# Shaping a minibinder against a bacterial rhodanese domain

The site considered here, on a bacterial rhodanese domain-containing protein, poses a problem of mixed chemistry. Leucine, valine and proline lie among charged side chains and beside glycine-containing loops, which offer little to grip except backbone. A binder must cover the nonpolar surface while leaving each nearby polar group either a partner or access to water.

The target sequence is: MIMHARTEEPMAMQLRDKLKQAKELVPSIAPLDAVSRLGRDDVVFVDVRDLHELTKDGTIPGSVHVSRGALEFAIDPKSPAHKKPLSREVTFIVFCASGMRSLLAGQTMLEMGVKNVMSLEGGYTGWRKEGGPSTTASV

The starting binder, a helical miniprotein of 68 residues, is: MLSREEKEKAFERIKKIAGVAGDDPEARKEFLENSRGFLERYLAKRFGMDPEEAERLMEEVKEEVERQ

Predicted complex (target, then binder):
């Protein structure tokens, strides 16, 4: 007997289920472990928040901004919206405000062939609560 | 108490982290001051430093950056 597949909508997933799946695939990294990766050539921090969040609250120094809604277009090298840093052979530490969007973003990145992706645990909010550095988004 | 080798690793790690502020020594110094508490807790967690060791190491890195 198939547990959930017996409903008329067997493939509908709740957010909780999507996050659980993403957590199984995308490793998390805590702020105090992630800080050692700042300034490294083999690590790129990726801020997937909306632009408004960066202009309001700042971002992690050295990060690349790609909103979650633009992510797939930024990853694909054949897209006119491609962002070259995302094709590098490095580790990506993806973050959003609380860590949920970045888990889903990290899963999408893995599905599209990015090999080394981690999600910042607790997101930018957790990073700032720990006293993590911030820079103002430039004009 | 950390060995000399471990203290040297921690020193170079903090110096490398400060590099995210760019090449300007004043910017690196400011970054270290603004992130001091966070980096001291990082040192405690990663290297097992007690608060006094972490504070001393942070001062040593700041002095090194100033000499540049």
């Amino acid at each position: 007997m198939i547990m959930h597949a017996r409903t008329e909508e067997p493939m509908a997933m709740q957010l909780r289920d999507k996050l659980k799946q993403a957590k199984e695939l995308v490793p998390s990294i805590a702020p105090l472990d992630a800080v050692s990766r700042l300034g490294r050539d083999d690590v790129v921090f990726v801020d997937v928040r909306d632009l408004h969040e960066l202009t309001k609250d700042g971002t992690i120094p050295g990060s690349v901004h790609v909103s979650r809604g633009a992510l797939e277009f930024a990853i694909d090298p054949k897209s006119p919206a491609h962002k070259k840093p995302l094709s590098r052979e490095v580790t990506f530490i993806v973050f959003c405000a609380s860590g949920m969007r970045s888990l889903l973003a990290g899963q999408t990145m893995l599905e599209m062939g990015v090999k080394n992706v981690m999600s910042l645990e607790g997101g930018y909010t957790g990073w700032r609560k720990e006293g993590g550095p911030s820079t103002t988004a430039s004009v | 108490m950390l060995s000399r080798e471990e203290k040297e690793k921690a020193f170079e790690r903090i110096k490398k982290i400060a590099g995210v502020a760019g090449d300007d020594p004043e910017a690196r110094k400011e970054f270290l001051e603004n992130s001091r508490g966070f980096l001291e807790r990082y040192l405690a967690k990663r290297f097992g430093m007690d608060p006094e060791e972490a504070e001393r190491l942070m001062e040593e890195v700041k002095e090194e950056v100033e000499r540049q």

All structures and changes in binding described here come from computational prediction, with no laboratory measurement. Each design is made from, and ranked against, the best one so far, called the template. Target residues are always identified as such, and all others belong to the binder.

## 1. K16W and R41H

In the starting binder, K16 on the first helix grazes target L38, G39 and R40. R41 on the second helix rests against target L32 and engages target E130 through both a salt bridge and a hydrogen bond to its backbone. With K16W and R41H, the design ranks far lower, and no reliable binding arrangement is predicted. Histidine probably lacks the reach and charge to replace arginine, although the bulky tryptophan could also be responsible.

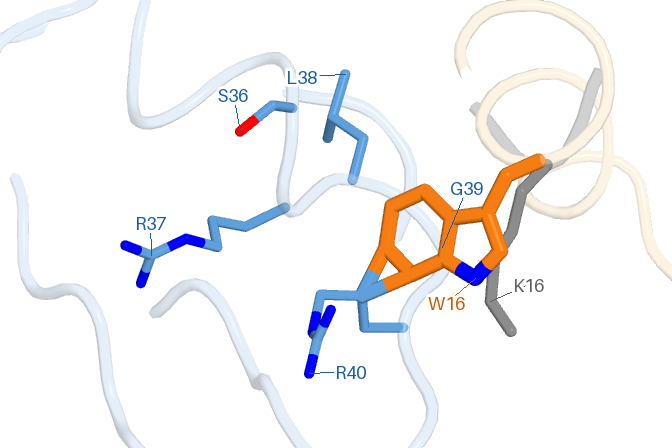
K16W beside target residues S36 to R40, with the old side chain in gray, the new one in orange and the target's residues in blue. Dashes in these pictures mark polar contacts in a single prediction; some don't hold up in repeat predictions, and the text doesn't count them.

## 2. R13K and R41N

R13K alters a first-helix residue lying against target S36, while R41N shortens the partner of target E130. This pair also ranks far below the template, and the binder cannot be placed with confidence. Loss of R41 is common to both designs so far, which suggests that its long, charged side chain matters, but neither design changes it alone.

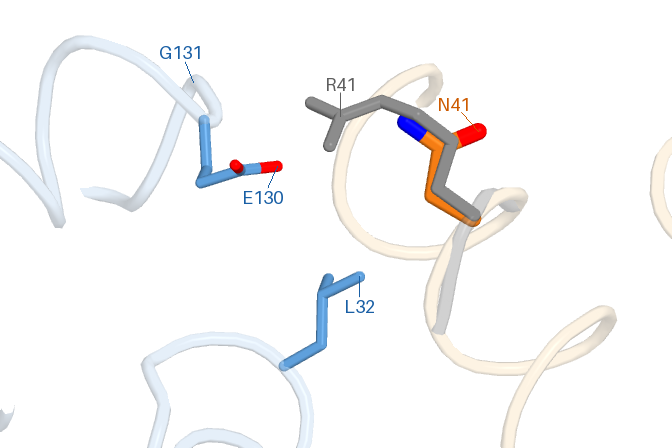
R41N with target L32, E130 and G131.

## 3. K16Q and F31L

K16Q puts a neutral amide in place of the lysine that skims the target's L38–R40 loop. F31L reduces a second-helix side chain resting on target P133. The design ranks far higher and becomes the template.

Q16 hydrogen-bonds to the backbone of target S36 and L38 and lies against target G39, while L31 keeps the proline contact. Glutamine plausibly suits this loop because it can pair with exposed backbone without bringing positive charge toward target R40. Leucine may also fit better, and the two contributions cannot be separated.

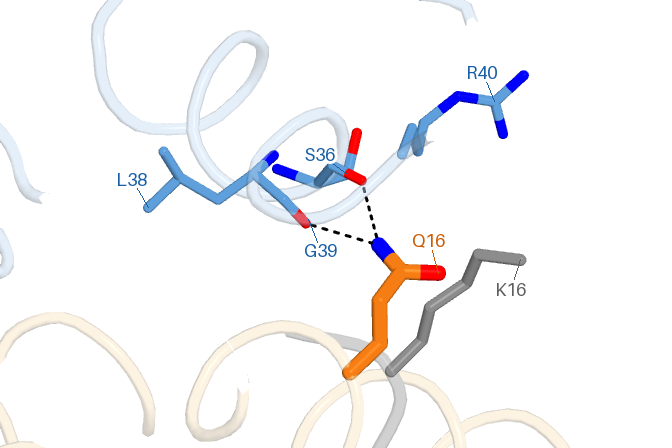
K16Q with target S36, L38, G39 and R40.

## 4. Q16R and L39H

Q16R replaces the backbone-binding glutamine, and L39H changes a second-helix leucine that only brushes target V35. The result ranks far lower. Yet R16 keeps the backbone hydrogen bonds and adds contact with target R40, H39 grazes target V35 and P133, and L31 reaches target P61. These contacts do not explain the drop. Repulsion between the arginines is possible, as is a need for leucine at position 39 within the binder's own fold.

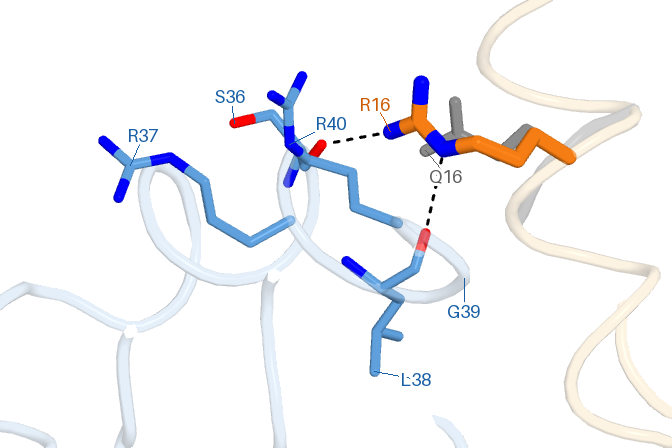
Q16R alongside target residues S36 to R40.

## 5. D23P, Y42F and K45Y

D23P falls in a loop with no persistent target contact. On the second helix, Y42F removes the hydroxyl from a ring touching target L32, V35 and S36, and K45Y replaces a lysine that lies on target L32 and forms a salt bridge with target D33. The combination ranks higher, and all three mutations are carried forward.

F42 covers target V35 and S36, while Y45 lies against target L32 and D33 and hydrogen-bonds to the latter. P23 stays clear of the target. Elsewhere, R13 takes over the backbone hydrogen bonds from Q16, and F38 loses contact with target W127. The new rings may suit this partly nonpolar target helix, or proline may stiffen the binder's loop.

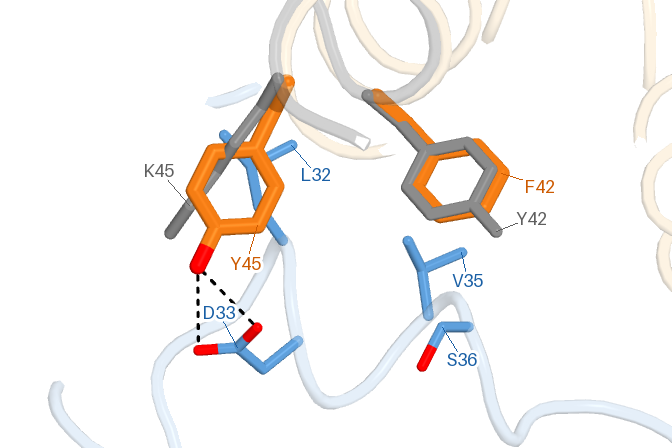
Y42F and K45Y with target L32, D33, V35 and S36.

## 6. R13Y and R41Y

In this template, R13 hydrogen-bonds to the backbone of target S36 and L38, and R41 to that of target E130. Turning both into tyrosine gives a design that ranks far lower and has no dependable predicted complex. Rigid rings probably cannot reach backbone carbonyls as flexible arginines do. Once again, a steep fall accompanies the loss of R41.

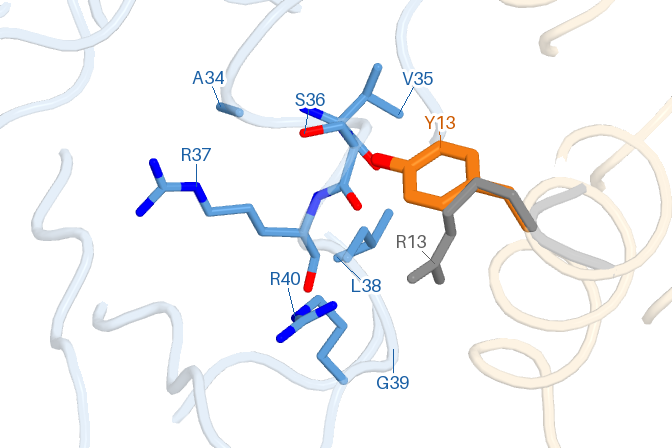
R13Y, with the variant superimposed on the earlier design's pose, beside target residues A34 to R40.

## 7. Q16R and Y45K

Q16 now only skims target L38 and G39, while Y45 contacts target L32 and D33. Q16R together with the reversion Y45K leaves the ranking essentially unchanged, so the template stays.

K45 restores the salt bridge to target D33. R16 takes the backbone hydrogen bonds from R13, though it sits near the like charge of target R40. Unless the two effects cancel, both substitutions are tolerated, which points to L39H as the likelier cause of the drop in design 4.

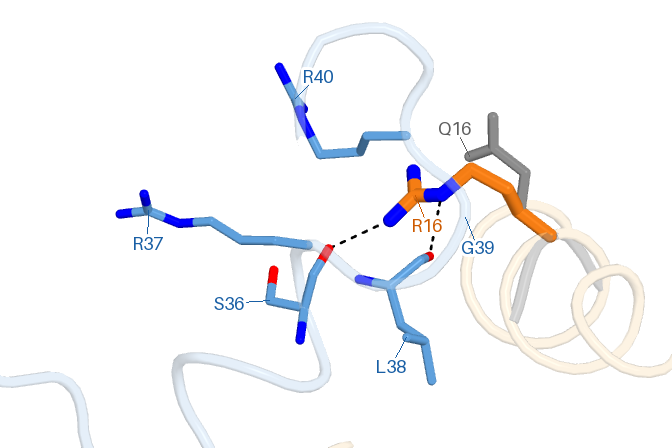
Q16R and the target segment from S36 to R40.

## 8. V20A and Y45F

V20A trims a first-helix residue touching target L38 and P61, and Y45F removes the hydroxyl that bonds to target D33. The design ranks about level with the template and is not retained. A20 and F45 both keep their predecessors' packing partners, the backbone hydrogen bonds pass from R13 to Q16, and L31 gains target P61. The hydrogen bond from position 45 thus appears dispensable, although a benefit from alanine could mask its loss.

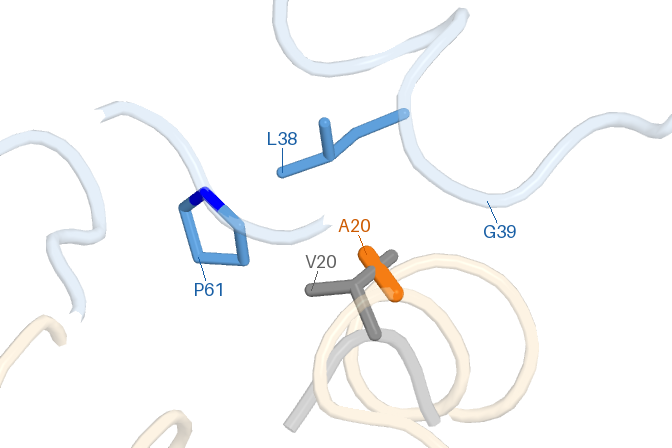
V20A with target L38, G39 and P61.

## 9. F38Y and L39N

F38, on the second helix, sits between target P31, L32 and V35 on one side and target E130 to P133 on the other. Its neighbour L39 lightly touches target V35. F38Y and L39N make both positions more polar, and the design ranks far lower, with no trustworthy placement on the target. A hydroxyl may be costly to bury at position 38, or asparagine may disrupt the hydrophobic packing of the binder's helices.

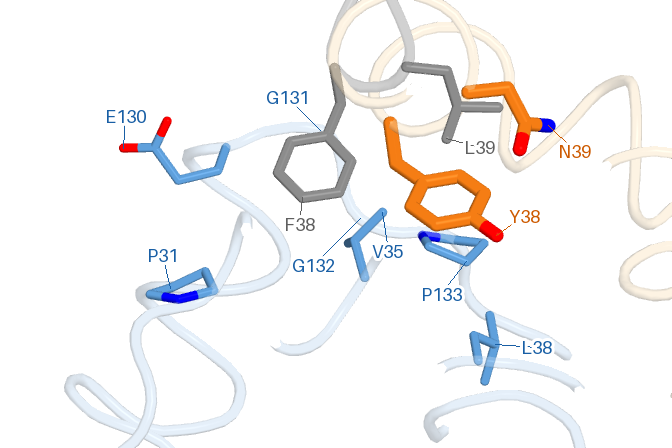
F38Y and L39N with target P31, V35, L38 and E130 to P133.

## 10. V20A and L39V

V20A again shortens the side chain facing target L38 and P61, now paired with L39V at the fringe of target V35. This design ranks far below the template. A20 keeps its contacts, and R13, Q16 and L31 rearrange as in design 8, while V39 makes no lasting contact with the target.

Since V20A is tolerated in design 8, suspicion falls on L39V. The lost contact is slight, so the cause may be internal: valine is shorter than leucine, and its β-branch is less favorable in a helix.

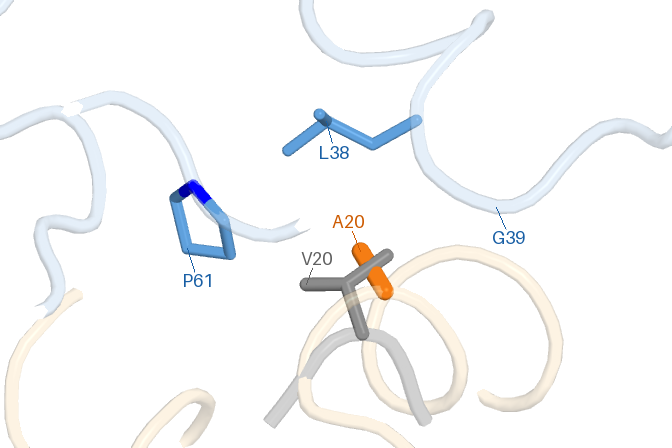
V20A facing target L38, G39 and P61.

## 11. L39I and F42S

L39I swaps the leucine near target V35 for its isomer, and F42S removes the ring covering target V35 and S36. Together they rank lower. I39 still grazes target V35, and S42 touches target L32 and hydrogen-bonds to its backbone.

The wider interface also shifts. I17 loses target V35, Y45 loses target L32 and its hydrogen bond to target D33, and R46 approaches the like charge of target R37. New contacts from S35 to target G131 and from F38 to target W127 evidently do not compensate. Lost nonpolar cover is a plausible cause, though the β-branched isoleucine may contribute.

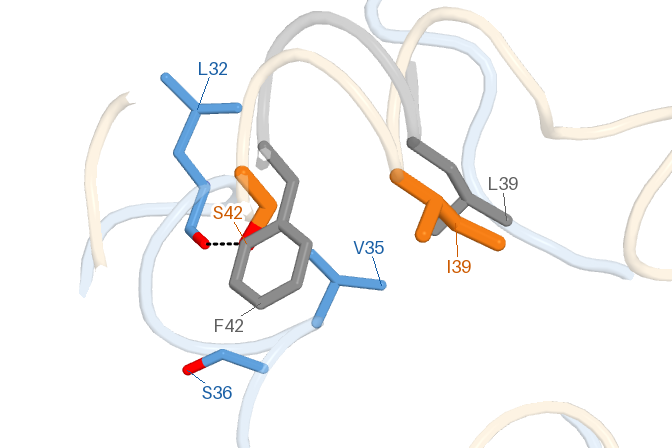
F42S and L39I with target L32, V35 and S36.

## 12. R13S and V20A

R13S removes the arginine bonded to the backbone of target S36 and L38, and V20A reduces the residue against target L38 and P61. The design ranks higher and takes over as the template.

S13 has no persistent target contact, and Q16 supplies the backbone hydrogen bonds instead. A20 retains its partners, and L31 extends to target P61. Smaller side chains may let the first helix settle more comfortably. However, the same rearrangement appears in designs 8 and 10 without a gain, so contacts alone do not account for the result.

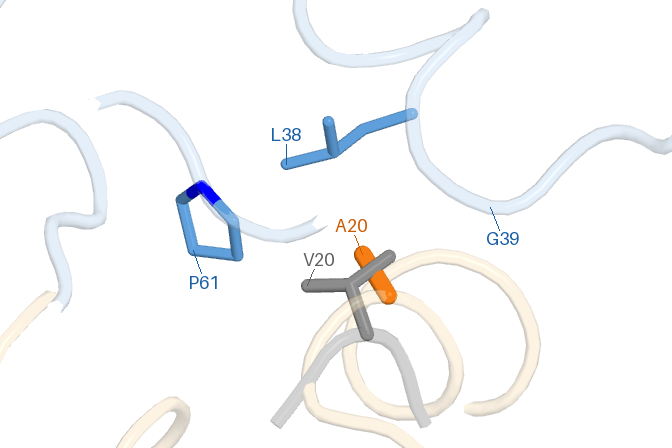
V20A next to target L38, G39 and P61.

## 13. E26A and A44G

E26A and A44G alter second-helix residues that make no sustained contact with the target. The ranking is about the same, and neither mutation is kept. Both new residues remain outside the interface, and the helix apparently tolerates the lost charge and the more flexible glycine.

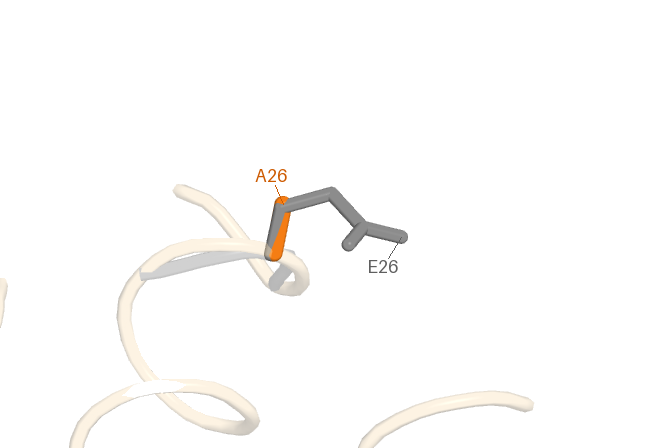
E26A, with no target residue near enough to be drawn.

## 14. F38G and Y45H

F38G deletes the ring lodged between the target's P31–V35 and E130–P133 segments, while Y45H replaces the hydrogen-bonding partner of target D33. The design ranks lower than the template. G38 only skims target E130 and G131, H45 retains target L32 alone, and L39 picks up target P133. The lost aromatic packing is the most likely cause, although glycine's flexibility and the histidine may add to the cost.

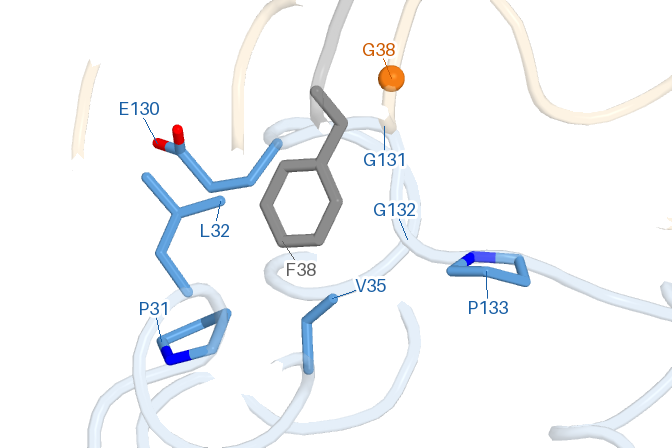
F38G with target P31, L32, V35 and E130 to P133.

## 15. M1H, R46K and E59D

M1H, at the amino terminus, and E59D, in the third helix, affect residues without stable target contacts. R46K changes a second-helix arginine that hydrogen-bonds to target S36. The design ranks on a par with the template, which is retained. None of the new residues engages the target consistently, so the R46 hydrogen bond probably contributes little.

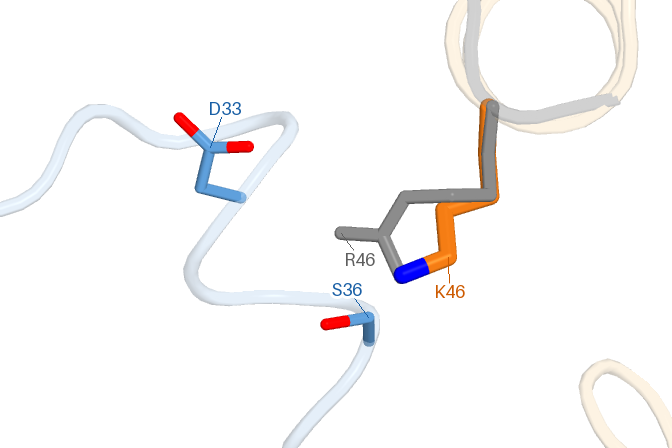
R46K with target D33 and S36.

## 16. G19S and D24R

Neither G19 in the first helix nor D24 in the following loop has a steady partner on the target. G19S and D24R produce no appreciable change in rank and are not adopted. S19 brushes target G39, R24 stays out of the interface, and R46 loses its hydrogen bond to target S36. Both mutated positions appear peripheral.

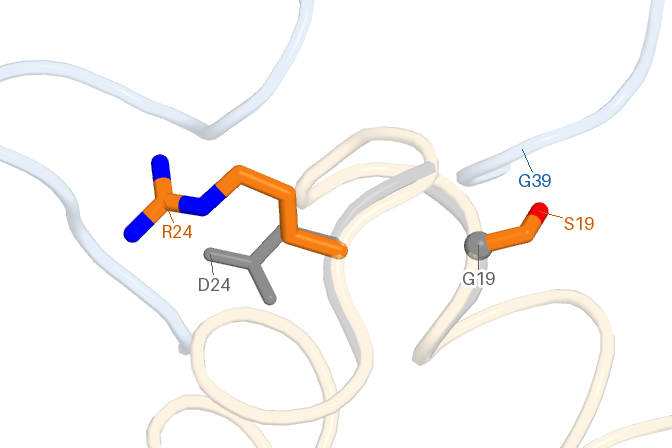
G19S and D24R with target G39.

## The resulting binder and what the site favors

Design 12 is the best overall. It carries R13S, K16Q, V20A, D23P, F31L, Y42F and K45Y, ranks far higher than the starting binder, and has a confidently predicted interface.

Its sequence is: MLSREEKEKAFESIKQIAGAAGPDPEARKELLENSRGFLERFLAYRFGMDPEEAERLMEEVKEEVERQ

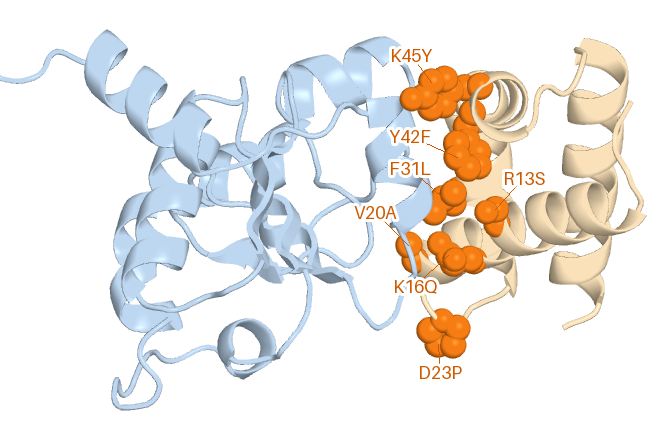
The whole final complex, with the target in pale blue, the binder in pale orange and the side chains that differ from the start as orange spheres.

The predictions favor a nonpolar centre. F38 spans the target's P31–V35 and E130–P133 segments, F42 covers target V35 and S36, and I17 meets target V35 and L38. At the edge, a small nonpolar residue at position 20 suffices against target L38 and P61, while leucine at 31 links target P61 and P133.

Around this centre, the predictions favor long polar side chains that reach the target's backbone: glutamine at 16 for target S36 and L38, and arginine at 41 for target E130. With Q16 and A20 present, position 13 can be small. Position 45 appears to accept tyrosine, phenylalanine or lysine, each of which lies against target L32.

The changes to avoid are inferred from combined mutations and so remain tentative. They are replacing R41, removing the ring at 38 or 42, adding a hydroxyl at 38, and placing bulky aromatics at 13 or 16. Every design that replaces L39 also ranks lower, so the predictions favor keeping this leucine even though it scarcely meets the target.